How does an antibody grip a surface where greasy side chains sit right beside charges and exposed backbone? That is the problem at this site on YukD from Streptococcus, where strands and a helical stretch mix leucine, isoleucine and aromatic residues with asparagine, aspartate, arginine and lysine. A binder has to cover the nonpolar parts while finding partners for any polar groups it takes out of water. The structures and outcomes described here all come from computation, with no assay behind them.

The target sequence, which may be a single domain of the protein, is: MEEEYLNATIRYKDKEIDIRFSKLLSLQKVKMLICLNNLDKALSIIPSNWHLEIQGKLLRIEQHRALKEYPLGDGDVLEVIINE

The starting design is an antibody Fv with a heavy and a light chain: VH: EVQLVESGGGLVQPGGSLRLSCAASGFTFSDYSMHWVRQATGKGLEWVSGIELGDLLLYPDSVKGRFTISRENAKNSLYLQMNSLRAGDTAVYYCARVYRFDDSDHTGMDVWGQGTTVTVSS VL: DIQMTQSPSTLSASVGDRVTITCRASQSVDEFLAWYQQKPGKAPKLLIYKADELYSGVPSRFSGSGSGTEFTLTISSLQPDDFATYYCKQSLNLVTFGQGTKVEIK

Computed backbone of the complex, before any changes:
Amino acid sequence: MEEEYLNATIRYKDKEIDIRFSKLLSLQKVKMLICLNNLDKALSIIPSNWHLEIQGKLLRIEQHRALKEYPLGDGDVLEVIINE
Amino acid sequence: EVQLVESGGGLVQPGGSLRLSCAASGFTFSDYSMHWVRQATGKGLEWVSGIELGDLLLYPDSVKGRFTISRENAKNSLYLQMNSLRAGDTAVYYCARVYRFDDSDHTGMDVWGQGTTVTVSS
Amino acid sequence: DIQMTQSPSTLSASVGDRVTITCRASQSVDEFLAWYQQKPGKAPKLLIYKADELYSGVPSRFSGSGSGTEFTLTISSLQPDDFATYYCKQSLNLVTFGQGTKVEIK
């Protein structure tokens, strides 16, 4: 069974990193992987309380729902939003 | 003994495909990030792709969309699927284990294979 | 993208010399810098991680220093086994190697 993957840009302010991951993941799981692999340091994210949102689309993505349920495509941008 | 052995290299025409394999032994394969690094004859090292913990995949622009890294933890194997090959992809391809030396993720590629040669020629 | 530039590209030295190789990053990589040694026909070997930490089994004549954008690898007294090409590598944001410094016999 072939898993569907997404190539997304993770953006925080003027910094970006392109990553590829399974669409079976949720945004919350993608955040956990970013932190597990210290990619938050690459993006200079200092606060620990943040989440991801899709940029430039009229689309609200539930943080804990699988990304394959949404019309996401390669090249989409997920922006880091600091909570509070 | 920790060991990595690459295979699958060969001669291929431009536009063709190859799948490289890296067999790991002597360590708990699933605990480590794994990367591919290439080196053209007489040139420096160039990072090609990485598979991070939790199967987060990383690629430089030069191979993005053409190369796919994957792993099969049950087989202690790392793979690199290379499509739409170009002359500029001609190189020796190494697989490397990434060791995490501390909780701040200071790392190094502490184990390398001996490489497999890919030649892309008309 | 983070670029890594090494200097010099080639260095001629004699056994016993003190050798210094410089690596400069286009933006800060903090201490996410490693050094590798490679001999012709062989895979690279890790020498230094975290800018200044000696990897297990590496002779103490090797040392690293620096943080941020400027790093050095020093060989205090060059030995015959040290004629090789040396690469720095950043791993803060993706992975980038320097272009290499070849250390040759004078």
């Amino acid at each position: 069974m072939e898993e569907e993957y997404l190539n997304a840009t993770i953006r925080y302010k003027d910094k970006e990193i392109d990553i590829r991951f399974s669409k079976l993941l949720s945004l919350q799981k993608v955040k956990m992987l970013i932190c597990l692999n210290n990619l938050d340091k690459a993006l200079s994210i200092i606060p620990s309380n943040w989440h991801l949102e899709i940029q430039g689309k009229l689309l609200r993505i539930e943080q804990h729902r699988a990304l394959k349920e949404y019309p996401l495509g390669d090249g989409d941008v997920l922006e880091v939003i600091i909570n509070e | 003994e920790v060991q990595l052995v690459e295979s699958g290299g060969g001669l291929v025409q431009p536009g063709g495909s190859l799948r490289l394999s890296c067999a790991a032994s002597g360590f708990t394969f699933s605990d480590y990030s794994m990367h591919w690094v290439r080196q053209a004859t007489g040139k420096g090292l160039e990072w090609v792709s990485g598979i991070e913990l939790g199967d987060l995949l990383l690629y430089p622009d030069s191979v993005k969309g053409r190369f796919t890294i994957s792993r099969e933890n049950a087989k202690n194997s790392l793979y690199l699927q290379m499509n739409s090959l170009r002359a500029g992809d001609t190189a020796v391809y190494y697989c490397a284990r990434v060791y995490r030396f501390d909780d701040s993720d200071h790392t190094g590629m502490d184990v390398w294979g001996q490489g497999t040669t890919v030649t892309v020629s008309s | 993208d983070i670029q890594m530039t090494q200097s010099p590209s080639t260095l001629s030295a004699s056994v016993g010399d003190r050798v210094t190789i410089t690596c400069r990053a286009s933006q800060s990589v903090d201490e996410f810098l490693a050094w590798y040694q490679q001999k012709p026909g062989k895979a690279p070997k890790l020498l230094i991680y975290k800018a200044d930490e000696l990897y297990s089994g590496v002779p103490s004549r090797f040392s690293g220093s620096g943080s941020g954008t400027e790093f050095t690898l020093t060989i205090s007294s060059l030995q015959p086994d040290d004629f090789a090409t040396y690469y720095c590598k950043q791993s803060l944001n993706l992975v980038t190697f320097g272009q290499g410094t070849k250390v040759e016999i004078k």

Residues are numbered sequentially along each chain, and binder residues are marked heavy or light. At the start, heavy CDR-H2 lies along target I19, R20 and F21 and reaches target L36 and N37. Heavy CDR-H3 meets target L36, N38 and K41, while light CDR-L3 touches target I17, K41 and A42. Each mutant is made from the working design, the best one so far, and is compared with it.

Heavy L53, in CDR-H2, rests against target L36 and hydrogen-bonds through its backbone to target N37. What is the effect of L to N at position 53?

Prediction: The mutation is computed to be unfavorable and is left behind. The asparagine still touches target L36 and hydrogen-bonds to target N37. Heavy D105 and light F32 gain contacts with target N38, but heavy R100 loses its hydrogen bond to the target L36 backbone. An amide is probably a poorer neighbor for the target's leucine than another leucine is.

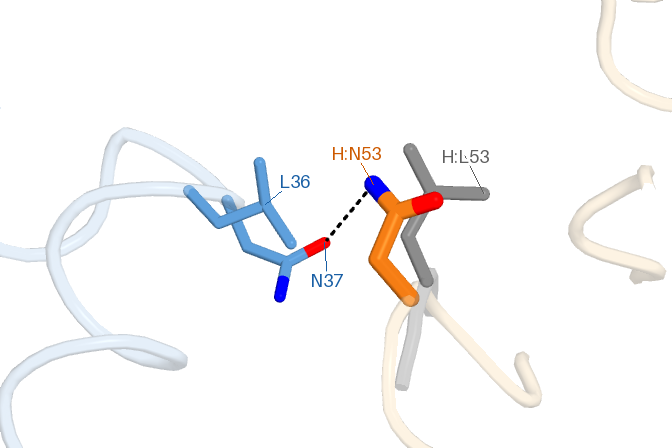
Heavy L to N at position 53, with the old side chain gray, the new one orange, and target L36 and N37 blue. In every panel, a dashed line is a polar contact in that particular model; the text goes by what most predictions agree on, which may be fewer bonds.

Heavy L58, also in CDR-H2, packs against target I19. How does a mutant with L to Y at position 58 fare?

Prediction: It is strongly disfavored by the calculation, so leucine stays. The model cannot place this mutant on the target with confidence. A rigid ring with a hydroxyl at its tip may not fit the space that leucine fills.

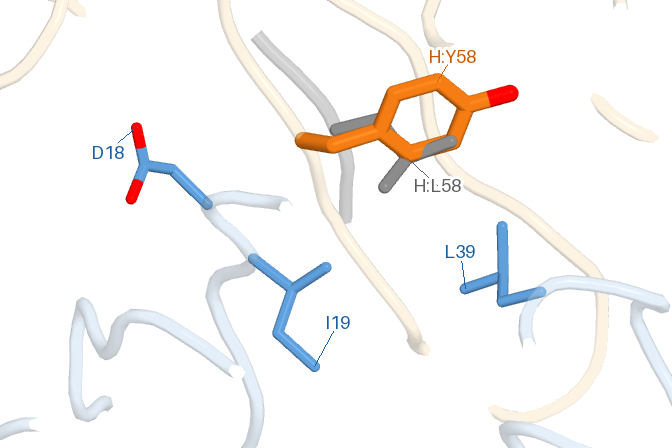
Heavy L to Y at position 58, with target D18, I19 and L39.

Heavy G54, in the same loop, only grazes target L33. What follows from G to V at position 54?

Prediction: The modelled interaction gets much weaker, and the mutant is dropped. No reliable bound arrangement emerges. Valine could crowd the target helix, or the loop may need a backbone shape that comes easily only to glycine.

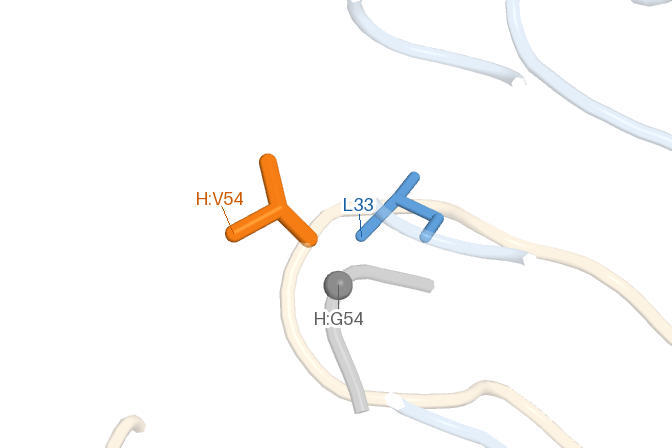
Heavy G to V at position 54, with target L33.

Light F32, in CDR-L1, makes only glancing contact with target K41. What does F to N at position 32 do?

Prediction: This mutation is predicted to improve binding and enters the working design. The asparagine has no lasting contact with the target, but heavy D105 now packs against target K41. Removing the ring may let that lysine settle nearer the aspartate, which would make the benefit indirect.

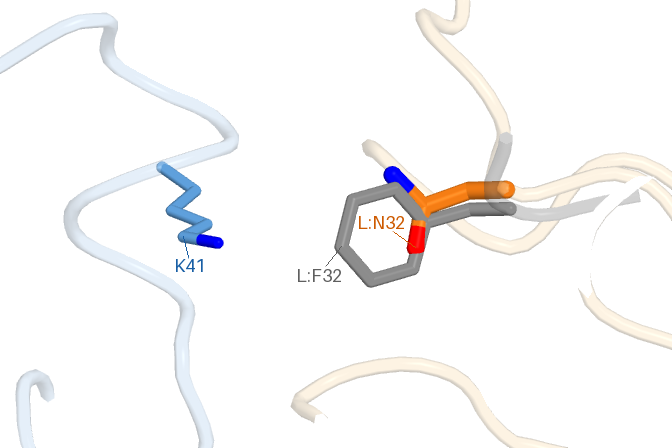
Light F to N at position 32, with target K41.

Light N93, in CDR-L3, sits against target A42. How does the calculation treat N to D at position 93?

Prediction: The change is computed to be highly unfavorable, and asparagine is retained. The mutant has no trustworthy position on the target. Since the two side chains are nearly the same size, the likely cause is the added negative charge or the lost hydrogen-bond donor. Alanine offers a carboxylate no partner, and nearby target E16 could repel it.

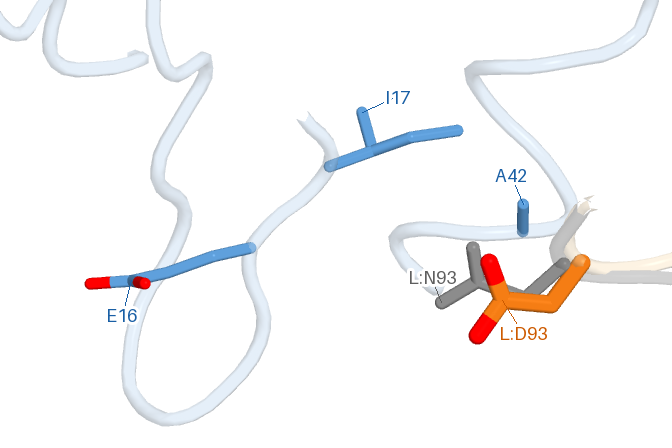
Light N to D at position 93, with target E16, I17 and A42.

Its neighbor, light L94, packs against target I17. What happens with L to T at position 94?

Prediction: Binding is predicted to be severely impaired, leaving the working design unchanged. The model no longer settles on a complex. Threonine is shorter and partly polar, so it probably cannot cover the target's isoleucine as leucine does.

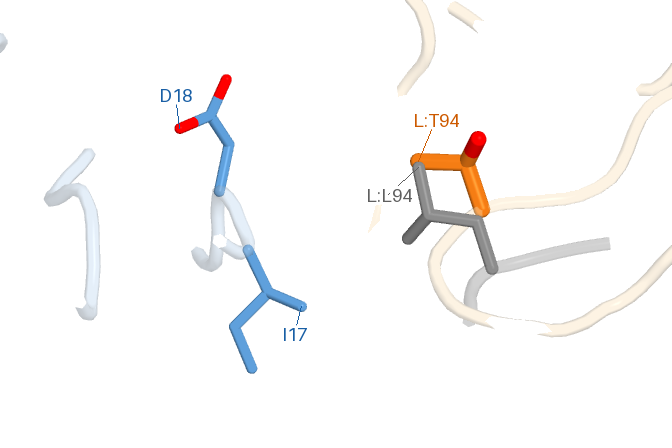
Light L to T at position 94, with target I17 and D18.

Back in CDR-H2, heavy G54 just brushes target L33. What comes of G to P at position 54?

Prediction: The calculation strongly disfavors this mutant, and glycine remains. Its placement on the target is uncertain. Proline restricts the backbone and removes an amide hydrogen, which could distort the loop right beside the bond between heavy L53 and target N37.

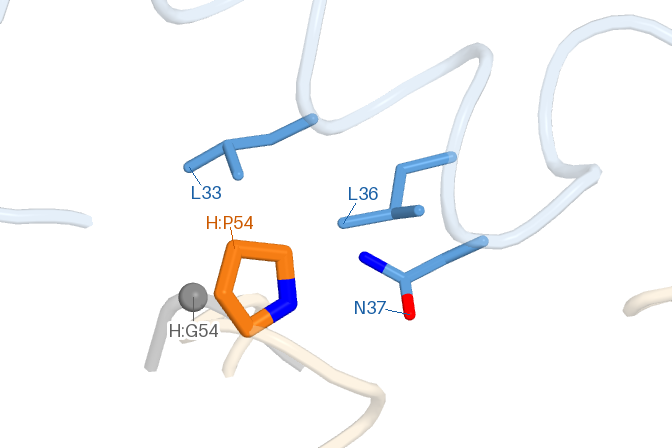
Heavy G to P at position 54, laid onto the earlier design's pose, with target L33, L36 and N37.

Heavy L58 lies against target I19. What is the outcome of L to A at position 58?

Prediction: The modelled interaction weakens sharply, and the mutation is discarded. There is no dependable complex to inspect, but a lone methyl group would presumably leave a gap beside the isoleucine. Together with the tyrosine result, this suggests that the position needs a side chain of the proper size and shape.

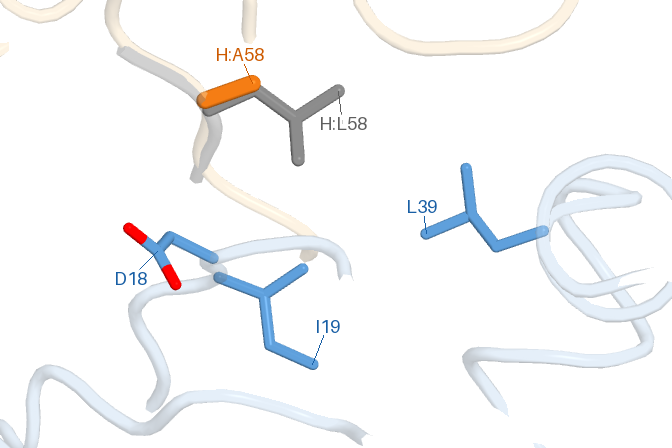
Heavy L to A at position 58, laid onto the earlier design's pose, with target D18, I19 and L39.

Heavy G54 sits at the edge of contact with target L33. How does G to D at position 54 compare?

Prediction: Aspartate is computed to be very unfavorable and is not kept. Again the binding arrangement is unresolved. Branched, cyclic and charged replacements all do badly, which points to something particular to glycine, probably its small size or its backbone freedom.

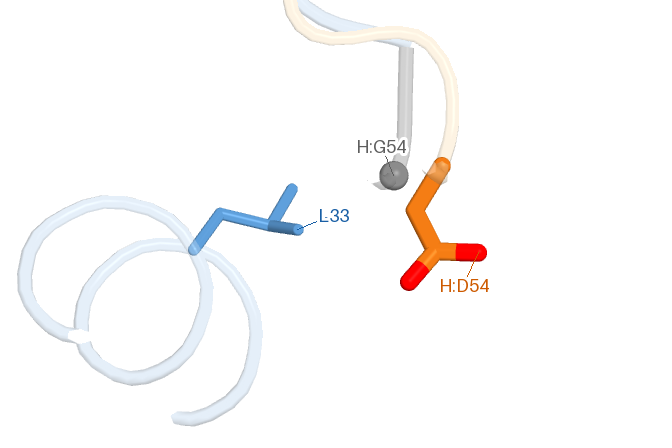
Heavy G to D at position 54, with target L33.

Light L94 supplies CDR-L3's contact with target I17. What does L to N at position 94 bring?

Prediction: It is predicted to impair binding greatly, so leucine is kept. The model finds no convincing way to dock the mutant. Asparagine resembles leucine in outline but is polar, and its result alongside threonine's suggests that target I17 needs a hydrocarbon partner.

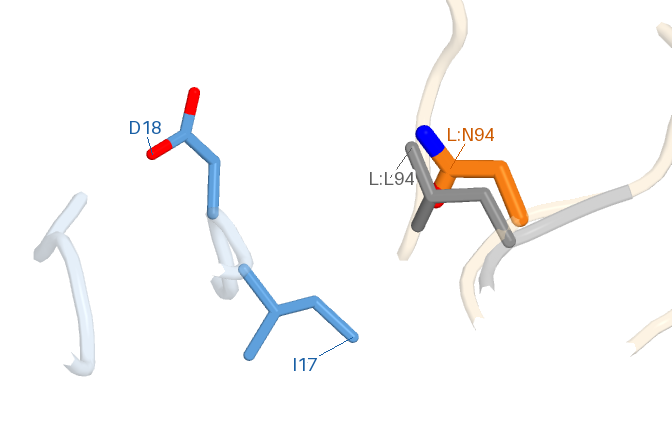
Light L to N at position 94, with target I17 and D18.

Heavy D103, in CDR-H3, has no persistent contact with the target. What is the effect of D to G at position 103?

Prediction: The calculation favors this mutation, and it joins light N32 in the working design. Glycine makes no regular contact either, so the contacts do not explain the gain. Greater loop freedom or the removal of a negative charge might contribute.

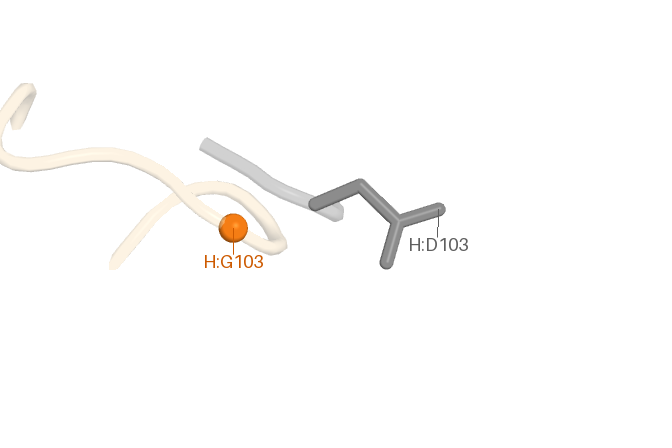
Heavy D to G at position 103, with no target residue close enough to be drawn.

Heavy L57, in CDR-H2, packs against target Y5 and R20, and its backbone hydrogen-bonds to the backbone of target R20. What results from L to M at position 57?

Prediction: The modelled interaction gets stronger, and methionine is carried forward with the two earlier mutations. It touches the same residues and preserves the backbone bond. Its longer, unbranched chain may fit more comfortably against the tyrosine ring and the hydrocarbon stem of the arginine.

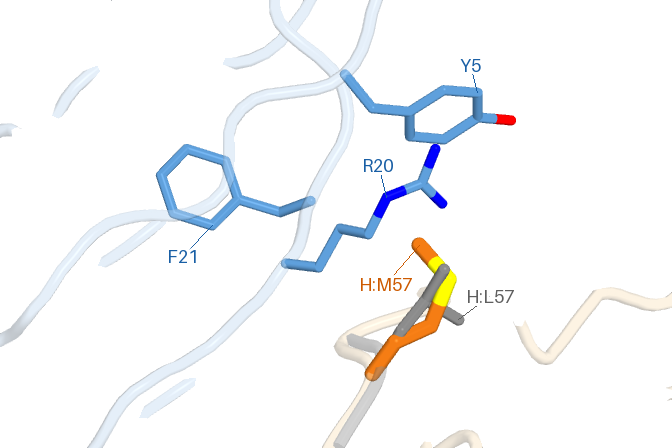
Heavy L to M at position 57, with target Y5, R20 and F21.

Heavy R100, in CDR-H3, hydrogen-bonds to the backbone of target L36. How does R to I at position 100 turn out?

Prediction: This mutant is heavily disfavored by the calculation, and arginine stays. Isoleucine makes no consistent target contact, and a new contact between heavy L56 and target I19 does not compensate. The loss probably reflects arginine's reach and its ability to donate a hydrogen bond to a backbone carbonyl, both of which isoleucine lacks.

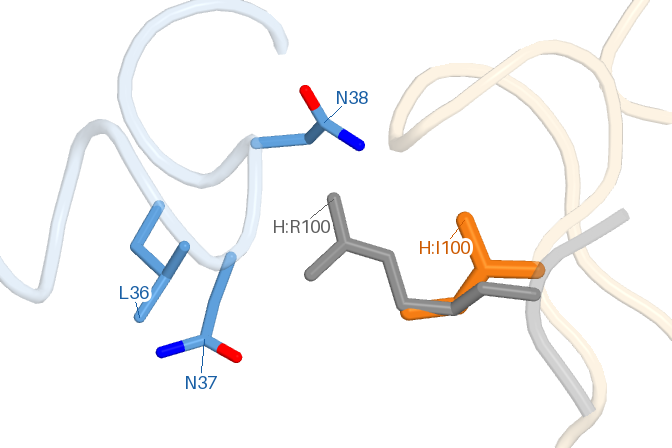
Heavy R to I at position 100, with target L36, N37 and N38.

In the current working design, heavy L53 still packs against target L36 and bonds through its backbone to target N37. What does L to N at position 53 do in this setting?

Prediction: Here it is computed to be strongly unfavorable, a larger setback than before, and it is again set aside. Asparagine keeps both contacts, while heavy L56 leaves target F21 and picks up target I19 and L39. Both mutants suggest that a polar residue suits this spot poorly and can unsettle other contacts.

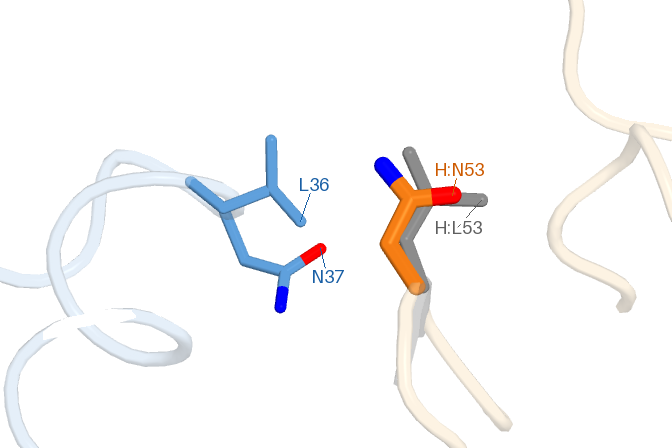
Heavy L to N at position 53, with target L36 and N37.

Heavy L56, in CDR-H2, now nestles among target F21, L33 and I34. What happens with L to V at position 56?

Prediction: The modelled interaction is essentially unchanged, so the working design keeps leucine. Valine holds on to target L33 and trades target F21 and I34 for I19. This nonpolar patch seems broad enough to offer a smaller side chain another resting place.

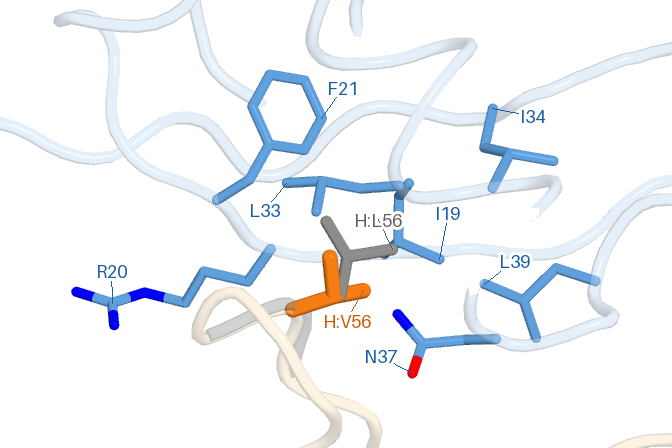
Heavy L to V at position 56, with target I19, F21, L33 and I34 among the residues drawn.

Heavy L58 now packs against both target I19 and L39. What follows from L to D at position 58?

Prediction: The mutation is predicted to impair binding badly and is not adopted. Aspartate only skims target D18 and I19, and light L94 loses target I17, although heavy L56 gains target I19. A carboxylate is probably costly between nonpolar residues and close to another acid. None of the three replacements appears to reproduce leucine's fit.

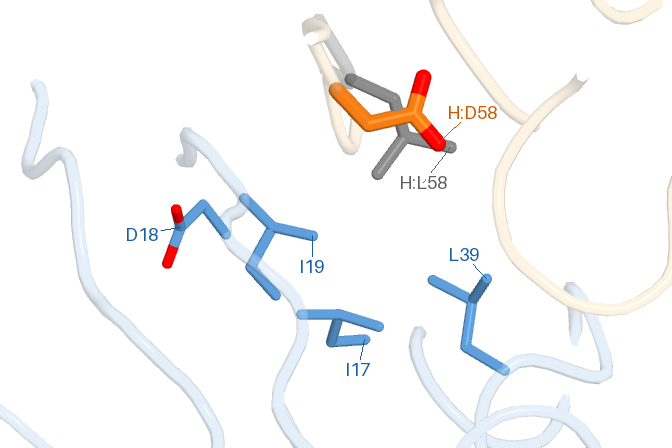
Heavy L to D at position 58, with target I17, D18, I19 and L39.

Heavy D55, in CDR-H2, lightly touches target R20 and F21. How does D to L at position 55 fare?

Prediction: The modelled interaction becomes far weaker, and aspartate remains. The mutant cannot be positioned with confidence. Such faint contacts do not explain so large a loss; aspartate may support the turn of the loop or be attracted to target R20.

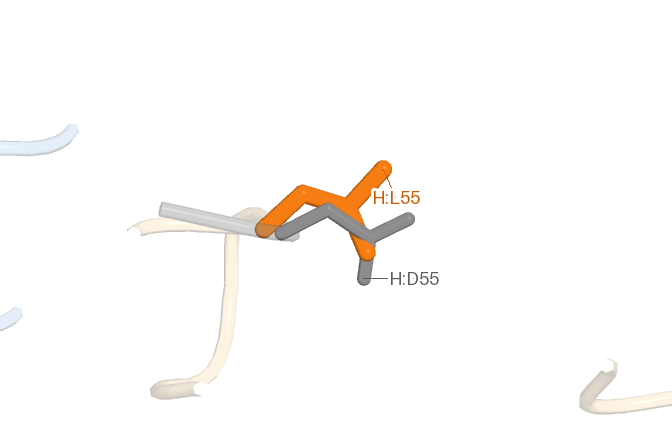
Heavy D to L at position 55, laid onto the earlier design's pose, with no target residue close enough to be drawn.

Heavy L56 rests on target F21, L33 and I34. What is the result of L to I at position 56?

Prediction: The mutation is computed to be about neutral and is not carried forward. Isoleucine keeps target F21 and L33 and exchanges target I34 for I19. As with valine, nonpolar character seems to matter more here than exact branching.

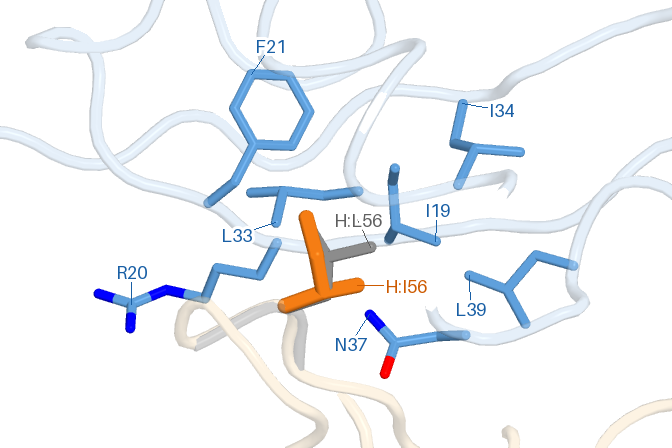
Heavy L to I at position 56, with target I19, F21, L33 and I34 among the residues drawn.

The best design overall carries light F to N at position 32, heavy D to G at position 103, and heavy L to M at position 57. It is predicted to bind far better than the starting design, and its interface is modelled with confidence.

Its sequence is: VH: EVQLVESGGGLVQPGGSLRLSCAASGFTFSDYSMHWVRQATGKGLEWVSGIELGDLMLYPDSVKGRFTISRENAKNSLYLQMNSLRAGDTAVYYCARVYRFDGSDHTGMDVWGQGTTVTVSS VL: DIQMTQSPSTLSASVGDRVTITCRASQSVDENLAWYQQKPGKAPKLLIYKADELYSGVPSRFSGSGSGTEFTLTISSLQPDDFATYYCKQSLNLVTFGQGTKVEIK

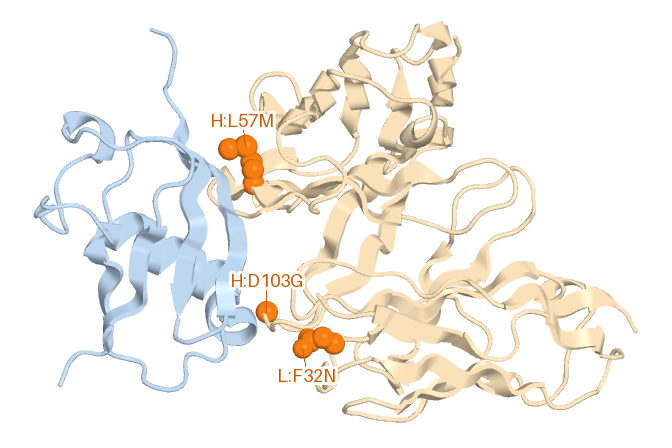
The final complex, with the target pale blue, the binder pale orange, and side chains that differ from the start shown as orange spheres.

For this target, the predictions favor a nonpolar core built mainly from CDR-H2. They prefer leucine at heavy 58 against target I19 and L39, at heavy 53 against target L36, and at light 94 against target I17. Heavy 56 accepts leucine, isoleucine or valine. At heavy 57, methionine is preferred to leucine over target Y5 and R20, with the backbone pairing intact.

Around that core, the predictions favor arginine at heavy 100 to reach the target L36 backbone, neutral asparagine at light 93, and glycine and aspartate at heavy 54 and 55. Asparagine at light 32 and glycine at heavy 103 appear to help indirectly. The final model also has salt bridges from heavy K64 to target D18 and from heavy D105 and light D30 to target K41, though no mutant tests these positions.

The calculations argue against polar replacements for the core leucines, a much larger or smaller side chain at heavy 58, a negative charge at light 93, and nonpolar replacements at heavy 55 or 100. They also warn against giving up the glycine at heavy 54, however little of the target it touches.